The binder covers a largely helical surface of the twitching motility protein PilT from Halobacteria, where a nonpolar patch lies among charged side chains and beside a short loop.

Target sequence: MRVVFDANGLMTPSQHNVDVFDEAERLIGGYDAVVPDAVVRELKALADKGDKDAAVGLRFAEERCEVVDTEPTHGDDAVVETAEATEGDSAVVTNDAKLKDRLLERNVPVLYLRQKNRLEAEYP

Starting sequence of the 92-residue minibinder: HGEEEEEEERERLRRRFERQVEVFGHAIPVFLEEEGVEKGEVERTHREFRRRIDELETQEEKVEYMRELVERHDYGEYVDRIFENVLEVYNQ

Predicted complex (target, then binder):
Amino acid sequence: MRVVFDANGLMTPSQHNVDVFDEAERLIGGYDAVVPDAVVRELKALADKGDKDAAVGLRFAEERCEVVDTEPTHGDDAVVETAEATEGDSAVVTNDAKLKDRLLERNVPVLYLRQKNRLEAEYP
Amino acid sequence: HGEEEEEEERERLRRRFERQVEVFGHAIPVFLEEEGVEKGEVERTHREFRRRIDELETQEEKVEYMRELVERHDYGEYVDRIFENVLEVYNQ
Repeated sequence: MRVVFDANGLMTPSQHNVDVFDEAERLIGGYDAVVPDAVVRELKALADKGDKDAAVGLRFAEERCEVVDTEPTHGDDAVVETAEATEGDSAVVTNDAKLKDRLLERNVPVLYLRQKNRLEAEYP
Repeated sequence: HGEEEEEEERERLRRRFERQVEVFGHAIPVFLEEEGVEKGEVERTHREFRRRIDELETQEEKVEYMRELVERHDYGEYVDRIFENVLEVYNQ
């Protein structure tokens, strides 16, 4: 089982005081955390502009996730590609409503922040 | 059910506390990098923080260590806010 993180998912621990890694385990069970290289670049760009949550998110990406290469250069497309390319089941952690809808249309479960302190899973 | 749900919730709060300590541990490097601190020194500071946290047995001791760091150093508003997040979880 793989869980793919987008940029806002990795920013959630510092932005919202929520452990998205533990919450994903609660919802999905044991998993391998992955992040597309396009998402890492997005976090770096945000951090370079002074976004401190993105800078912390980048450190989480580098310490807790396997960085995977993707052909798309945009984060949303890279997340979709990564979720679909994985053998076996994948889920995505994202708080982006458009990306969530797109993933559900492609039969990918989405883990997202609900209310103030927990993730919720939505299944296709 | 009731007793098992309460124990599971306590464990989630413990893990949530540990993650927010990790967030705090990363917030200091973010500040240091913005101040132009050399990368080797940033990573030594992070490693020392982890070492000290791992030696402490209780959440109270970890909170007091982080409070000492915040009071001793002026890490700015972001690190202060992240420490408040740790306190929020600790006090639940």

All structures and binding effects described here are computed rather than measured.

The binder's first helix crosses the target's Pro13, Ser14, Val56 and Phe60, with its second and fourth helices on the flanks. Every change is made in the binder, and each mutant is built on and compared with the current lead, initially the starting design.

The first mutant combines His26 to Asp with Ala27 to Ser. His26 rests on the target's Val56, Arg59 and Phe60 and hydrogen-bonds to Arg59 and Glu63, while Ala27 only grazes Val56. When these changes are introduced, the predicted complex is much weaker. Asp26 forms a salt bridge with Arg59 but leaves the nonpolar patch and sits near the like-charged Glu63, and Ser27 still only grazes Val56. Losing the histidine ring is a plausible cause, although the changes are not separated.

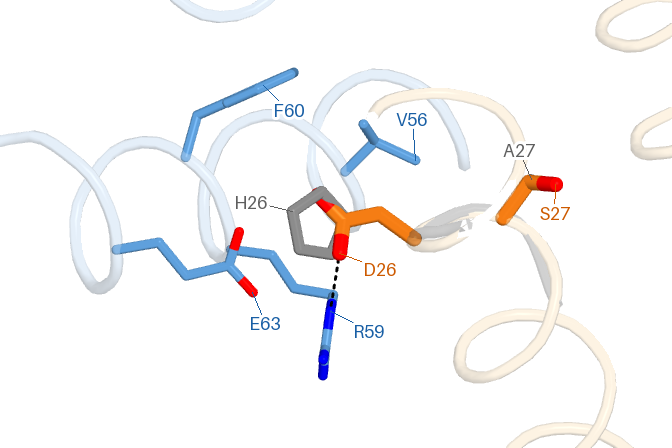
His26 to Asp and Ala27 to Ser near the target's Val56, Arg59, Phe60 and Glu63, with old side chains gray, new ones orange and target residues blue. Throughout, dashed lines are the polar contacts of just the one model drawn; the discussion ignores those that don't recur across predictions.

Pro29, in the first helix, lies against the target's Arg59. Pro29 to Ala is evaluated for its effect on binding, and the computed call is favorable. Ala29 keeps that contact and adds none, so the gain may come from the helix itself, as alanine restores a backbone hydrogen bond that proline cannot donate. This mutant becomes the current lead.

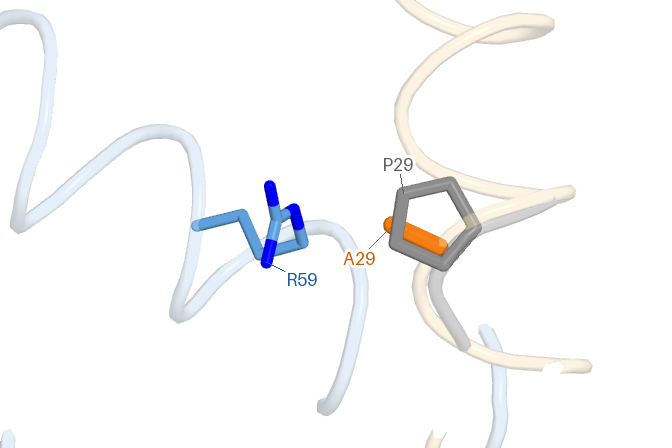
Pro29 to Ala beside the target's Arg59.

Arg50 to Lys alters a second-helix residue that forms a salt bridge with the target's Glu63. The change is predicted to leave binding about as it is. Lysine makes the same bridge, and Arg50 is retained.

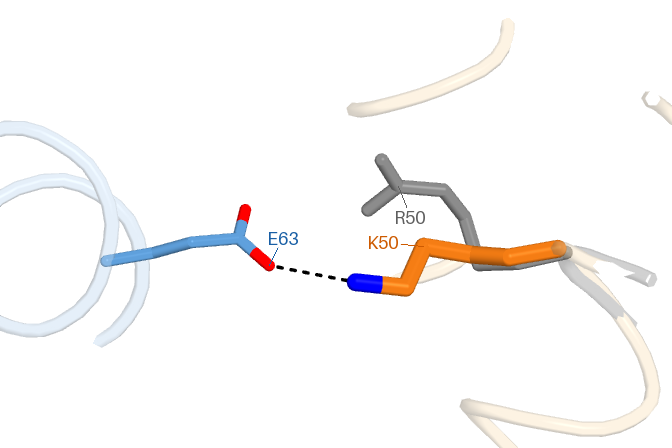
Arg50 to Lys beside the target's Glu63.

Ala27 to Phe is paired with Glu43 to Asn. Ala27 is just within reach of the target's Val56, and Glu43, in the second helix, forms a salt bridge with Arg59. With both changes in place, the modelled complex is far weaker. Asn43 makes no lasting contact. Phe27 reaches the target's Ser14, Lys52 and Val56, but the binder's Val30 loses Val56 and its Tyr78 loses a hydrogen bond to Ser14, suggesting that the large ring crowds its neighbors.

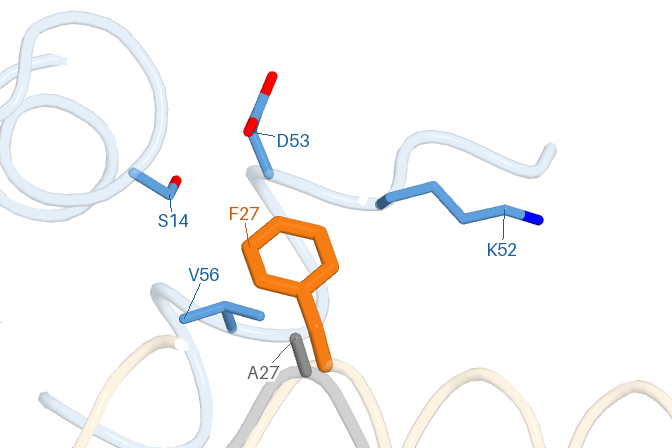
Ala27 to Phe among the target's Ser14, Lys52, Asp53 and Val56.

The next mutant carries Gln20 to Ser and Glu34 to Trp. Gln20 lies against and hydrogen-bonds to the target's Asn17, and Glu34 pairs with Lys52. The predicted effect on binding is neutral. Ser20 hardly reaches Asn17, and Trp34 settles on the target's Gly50. Either the lost polar contacts matter little or the new packing offsets them, and neither change is kept.

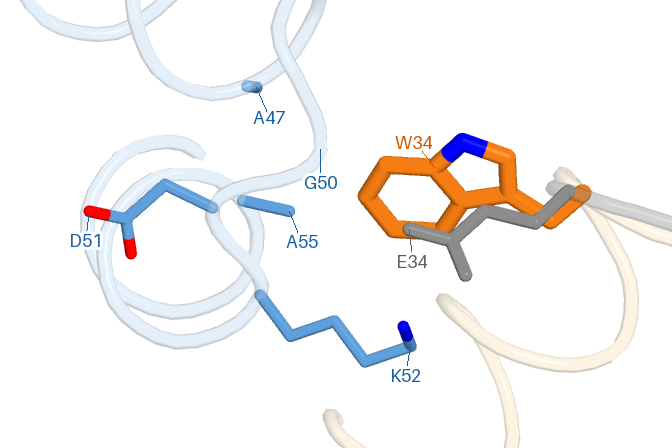
Glu34 to Trp near the target's Ala47, Gly50, Asp51, Lys52 and Ala55.

Glu34 to Trp is then made alone, again replacing the partner of the target's Lys52. It is expected to leave binding essentially unchanged. The ring lies on Gly50 and Lys52, apparently an even trade for the salt bridge, and is not adopted. This also implies that shortening Gln20 costs little in the preceding mutant.

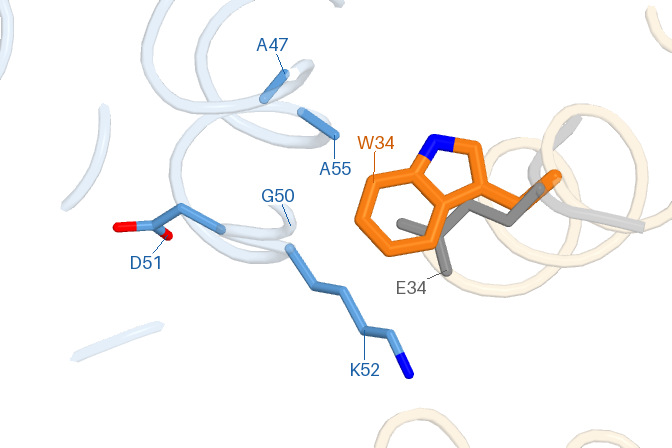
Glu34 to Trp, made alone, near the target's Gly50, Asp51 and Lys52.

Arg16 to Ala and Glu43 to Lys replace, respectively, a hydrogen-bond donor to the backbone of the target's Asn17 and a charge partner of Arg59. When the two are introduced, the predicted complex is weaker. Neither new residue holds a steady contact with the target. Lost contact with the loop, a positive charge in the vicinity of Arg59, or both could be responsible.

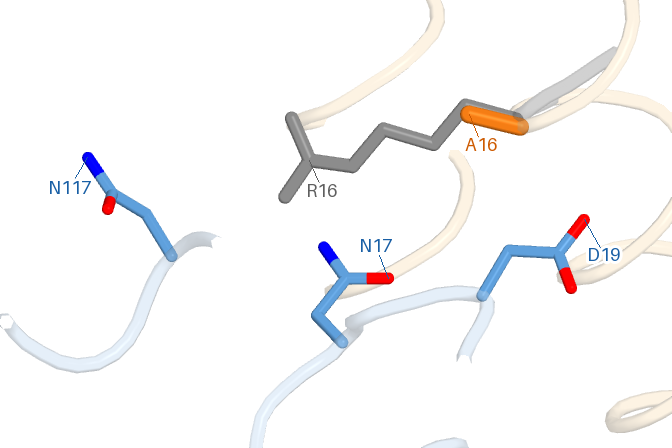
Arg16 to Ala near the target's Asn17, Asp19 and Asn117.

His26 to Arg revisits the ring that contacts the target's Val56, Arg59, Phe60 and Glu63. The computed call on binding is strongly unfavorable. Arg26 forms a salt bridge with Glu63, but it loses Val56 and brings positive charge close to the target's Arg59 and Arg64. The binder's Arg50 and Arg81 also lose their bridges to Glu63 and Asp53, respectively. Given the aspartate mutant as well, this site appears to suit a compact, largely neutral ring better than either charge.

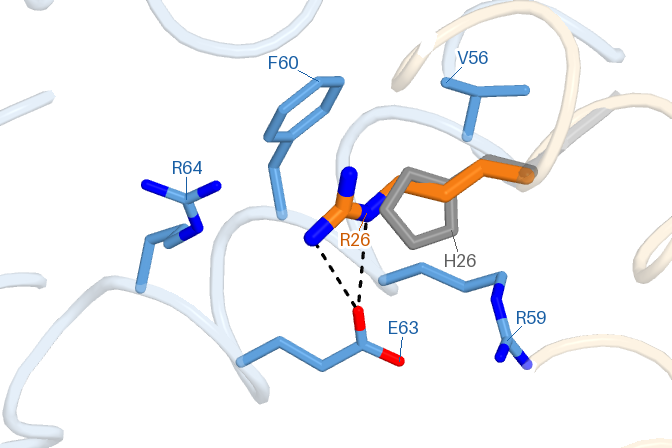
His26 to Arg among the target's Val56, Arg59, Phe60, Glu63 and Arg64.

Arg15 to Phe replaces a first-helix residue that lies along the target's Asp22 and forms a salt bridge with it. This change is predicted to weaken binding. Phe15 still touches Asp22, but a nonpolar ring offers the carboxylate no charge partner, which probably explains the loss.

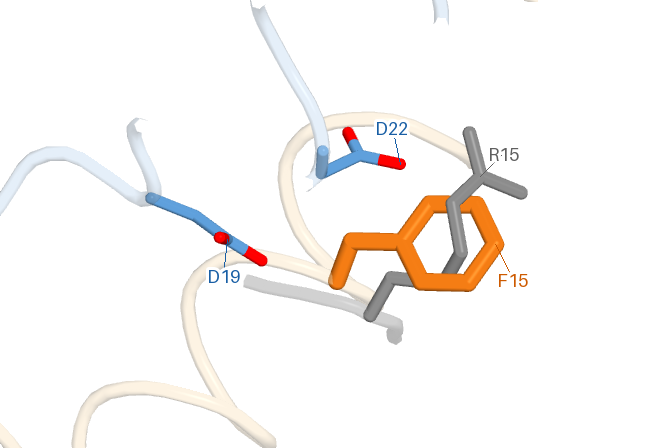
Arg15 to Phe near the target's Asp19 and Asp22.

Ala29 to Lys and Glu34 to Lys are made together, where Ala29 touches the target's Arg59 and Glu34 pairs with Lys52. When both are introduced, the modelled complex is weaker. Each new lysine faces the same basic residue as its predecessor, and the binder's His26 and Glu43 lose their polar bonds to Arg59. Repulsion is the likely reason, though its division between the two sites is unknown.

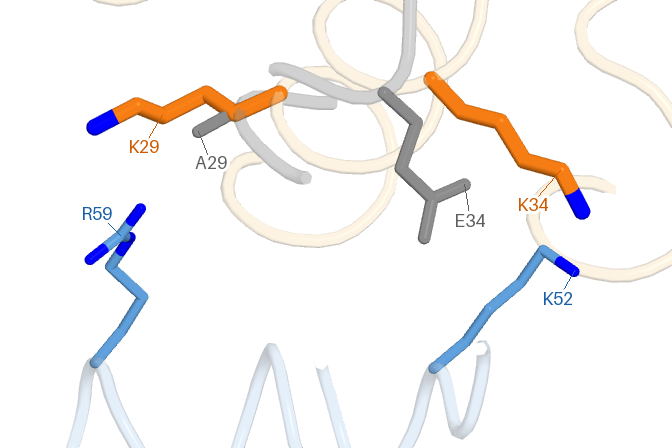
Ala29 to Lys and Glu34 to Lys beside the target's Arg59 and Lys52.

Arg50 to Tyr acts on the salt bridge to the target's Glu63. Its computed effect on binding is neutral. Tyr50 has no persistent target contact, and the binder's His26 loses its hydrogen bond to Glu63, so bonds to this glutamate seem to contribute little. The current lead is unchanged.

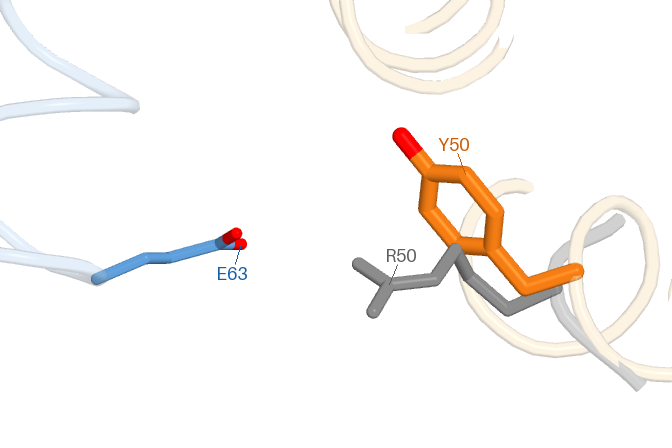
Arg50 to Tyr near the target's Glu63.

Arg16 to Leu is combined with Val23 to Thr. Arg16 hydrogen-bonds to the backbone of the target's Asn17, and Val23 sits on Pro13, Ser14 and Phe60. Together the changes are predicted to strengthen binding. Leu16 lies against Val18 and Asp19 of the target's loop, while Thr23, similar in shape to valine, keeps Ser14 and Phe60 but not Pro13. Nonpolar packing on the loop and a small polar group near Ser14 may each help, but neither change is tested alone. Both pass into the current lead.

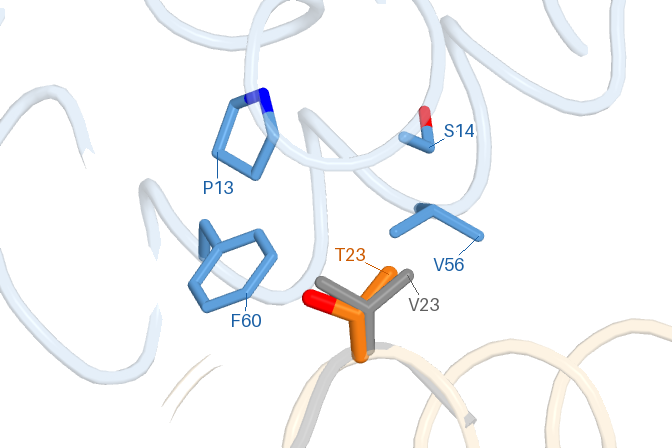
Val23 to Thr among the target's Pro13, Ser14, Val56 and Phe60.

Thr23 to Gln lengthens the side chain resting on the target's Ser14 and Phe60. With this change, the predicted complex is weaker. Gln23 keeps both contacts and adds a hydrogen bond to the backbone of Pro13, yet the binder's Ile82 comes away from Ser14. The site may have too little room for the longer residue.

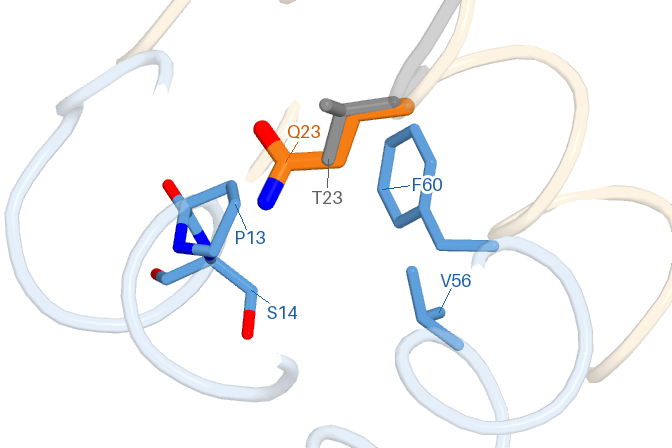
Thr23 to Gln among the target's Pro13, Ser14, Val56 and Phe60.

Another mutant joins Thr23 to Ile with Tyr78 to His. Thr23 touches the target's Ser14 and Phe60, while Tyr78, in the fourth helix, covers Lys52, Asp53 and Val56 and hydrogen-bonds to Ser14 and Asp53. The computed call on binding is unfavorable. Ile23 adds contact with Pro13, but His78 keeps only the Lys52 contact and the bond to Asp53. The shorter reach at position 78, extra bulk at 23, or both may be at fault.

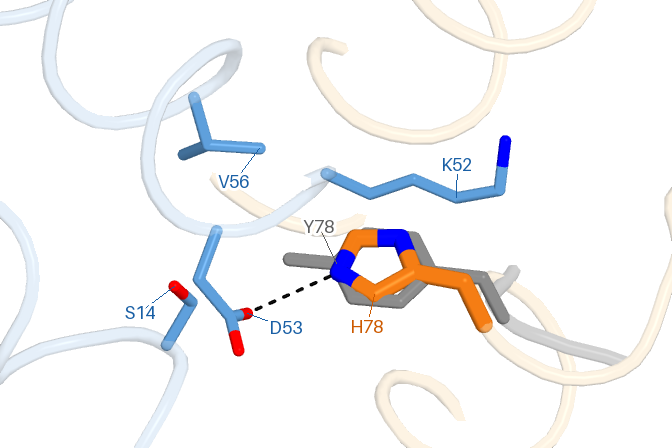
Tyr78 to His near the target's Ser14, Lys52, Asp53 and Val56.

Glu43 to Gln neutralizes a partner of the target's Arg59. It is expected to leave binding much as it is, and is not carried forward. Gln43 makes no stable contact, so the bridge appears dispensable, perhaps because the binder's Glu33 also pairs with Arg59. Loss of this bridge alone is therefore unlikely to explain the earlier mutants carrying Asn43 or Lys43.

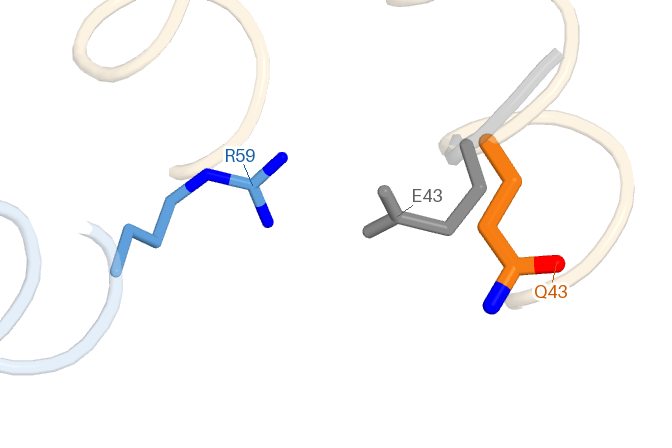
Glu43 to Gln near the target's Arg59.

Glu34 to Tyr puts an aromatic residue in place of the salt bridge to the target's Lys52. When it is introduced, the modelled complex is about as tight as before. Tyr34 lies on Gly50 and Lys52 and hydrogen-bonds to the backbone of Ala47. As with tryptophan, the new contacts seem only to offset the lost bridge, and Glu34 stays.

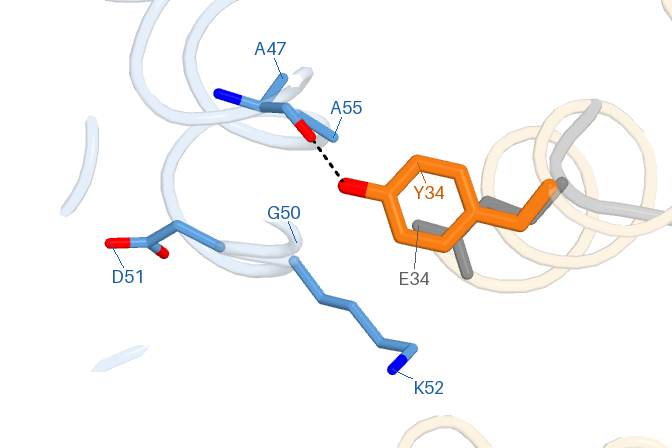
Glu34 to Tyr near the target's Ala47, Gly50, Asp51, Lys52 and Ala55.

Arg15 to Lys and Arg50 to Lys alter the partners of the target's Asp22 and Glu63, respectively. The predicted call on binding is neutral, and the arginines are retained. Both salt bridges persist. Set beside the phenylalanine mutant, this suggests that position 15 needs a positive charge rather than arginine specifically.

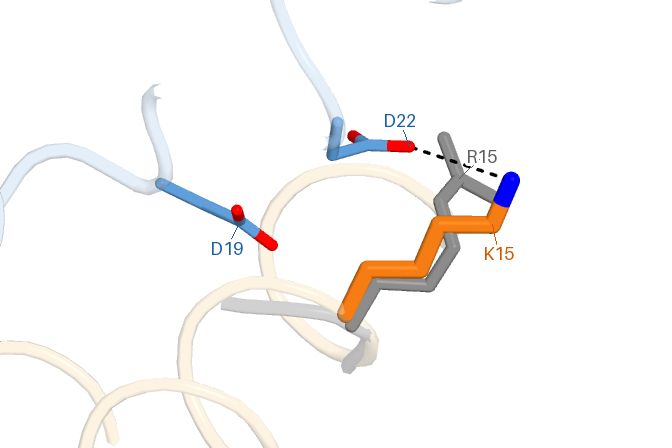
Arg15 to Lys near the target's Asp19 and Asp22.

Leu16 to Gln is combined with Tyr78 to Ser. Leu16 rests on the target's Val18 and Asp19, and Tyr78 spans Ser14, Lys52, Asp53 and Val56. The pair is predicted to weaken binding. Gln16 trades the loop packing for a hydrogen bond to the backbone of Asn17, Ser78 touches only Lys52, and the binder's His26 slips off Val56. Reduced packing at either changed site could account for the result.

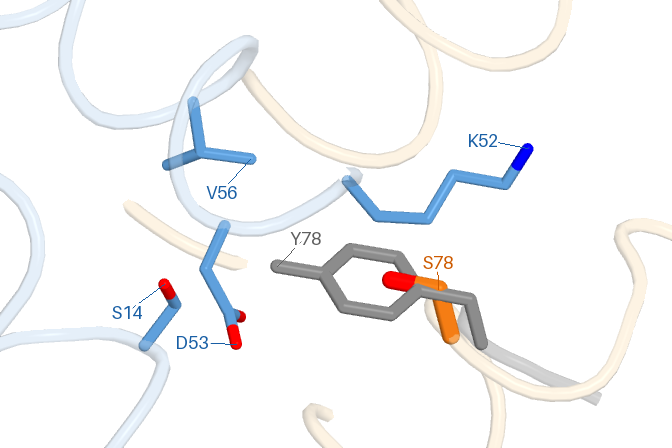
Tyr78 to Ser near the target's Ser14, Lys52, Asp53 and Val56.

The best design overall carries Pro29 to Ala, Arg16 to Leu and Val23 to Thr. It is predicted to bind far better than the starting design, and its interface is modelled with confidence.

Final sequence: HGEEEEEEERERLRRLFERQVETFGHAIAVFLEEEGVEKGEVERTHREFRRRIDELETQEEKVEYMRELVERHDYGEYVDRIFENVLEVYNQ

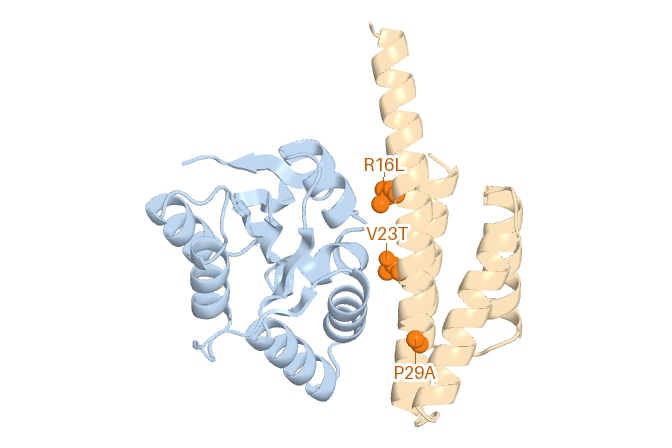
The final complex, with the target pale blue, the binder pale orange and side chains that differ from the start shown as orange spheres.

For this target, the predictions favor a binder with histidine at position 26, over the target's Val56 and Phe60, and a positive residue at 15, facing Asp22. They also favor alanine over proline at 29 and a compact residue such as threonine at 23. Leucine at 16 against the target's loop, alanine at 27 and tyrosine at 78 are supported only by mutants with paired changes. Positions 34, 43 and 50, and probably 20, are more forgiving, and added contacts at 34 bring no computed gain. The features to avoid are a charged replacement for His26, bulk at 23 or 27, a shorter residue at 78, and new positive charge facing the target's Lys52 and Arg59.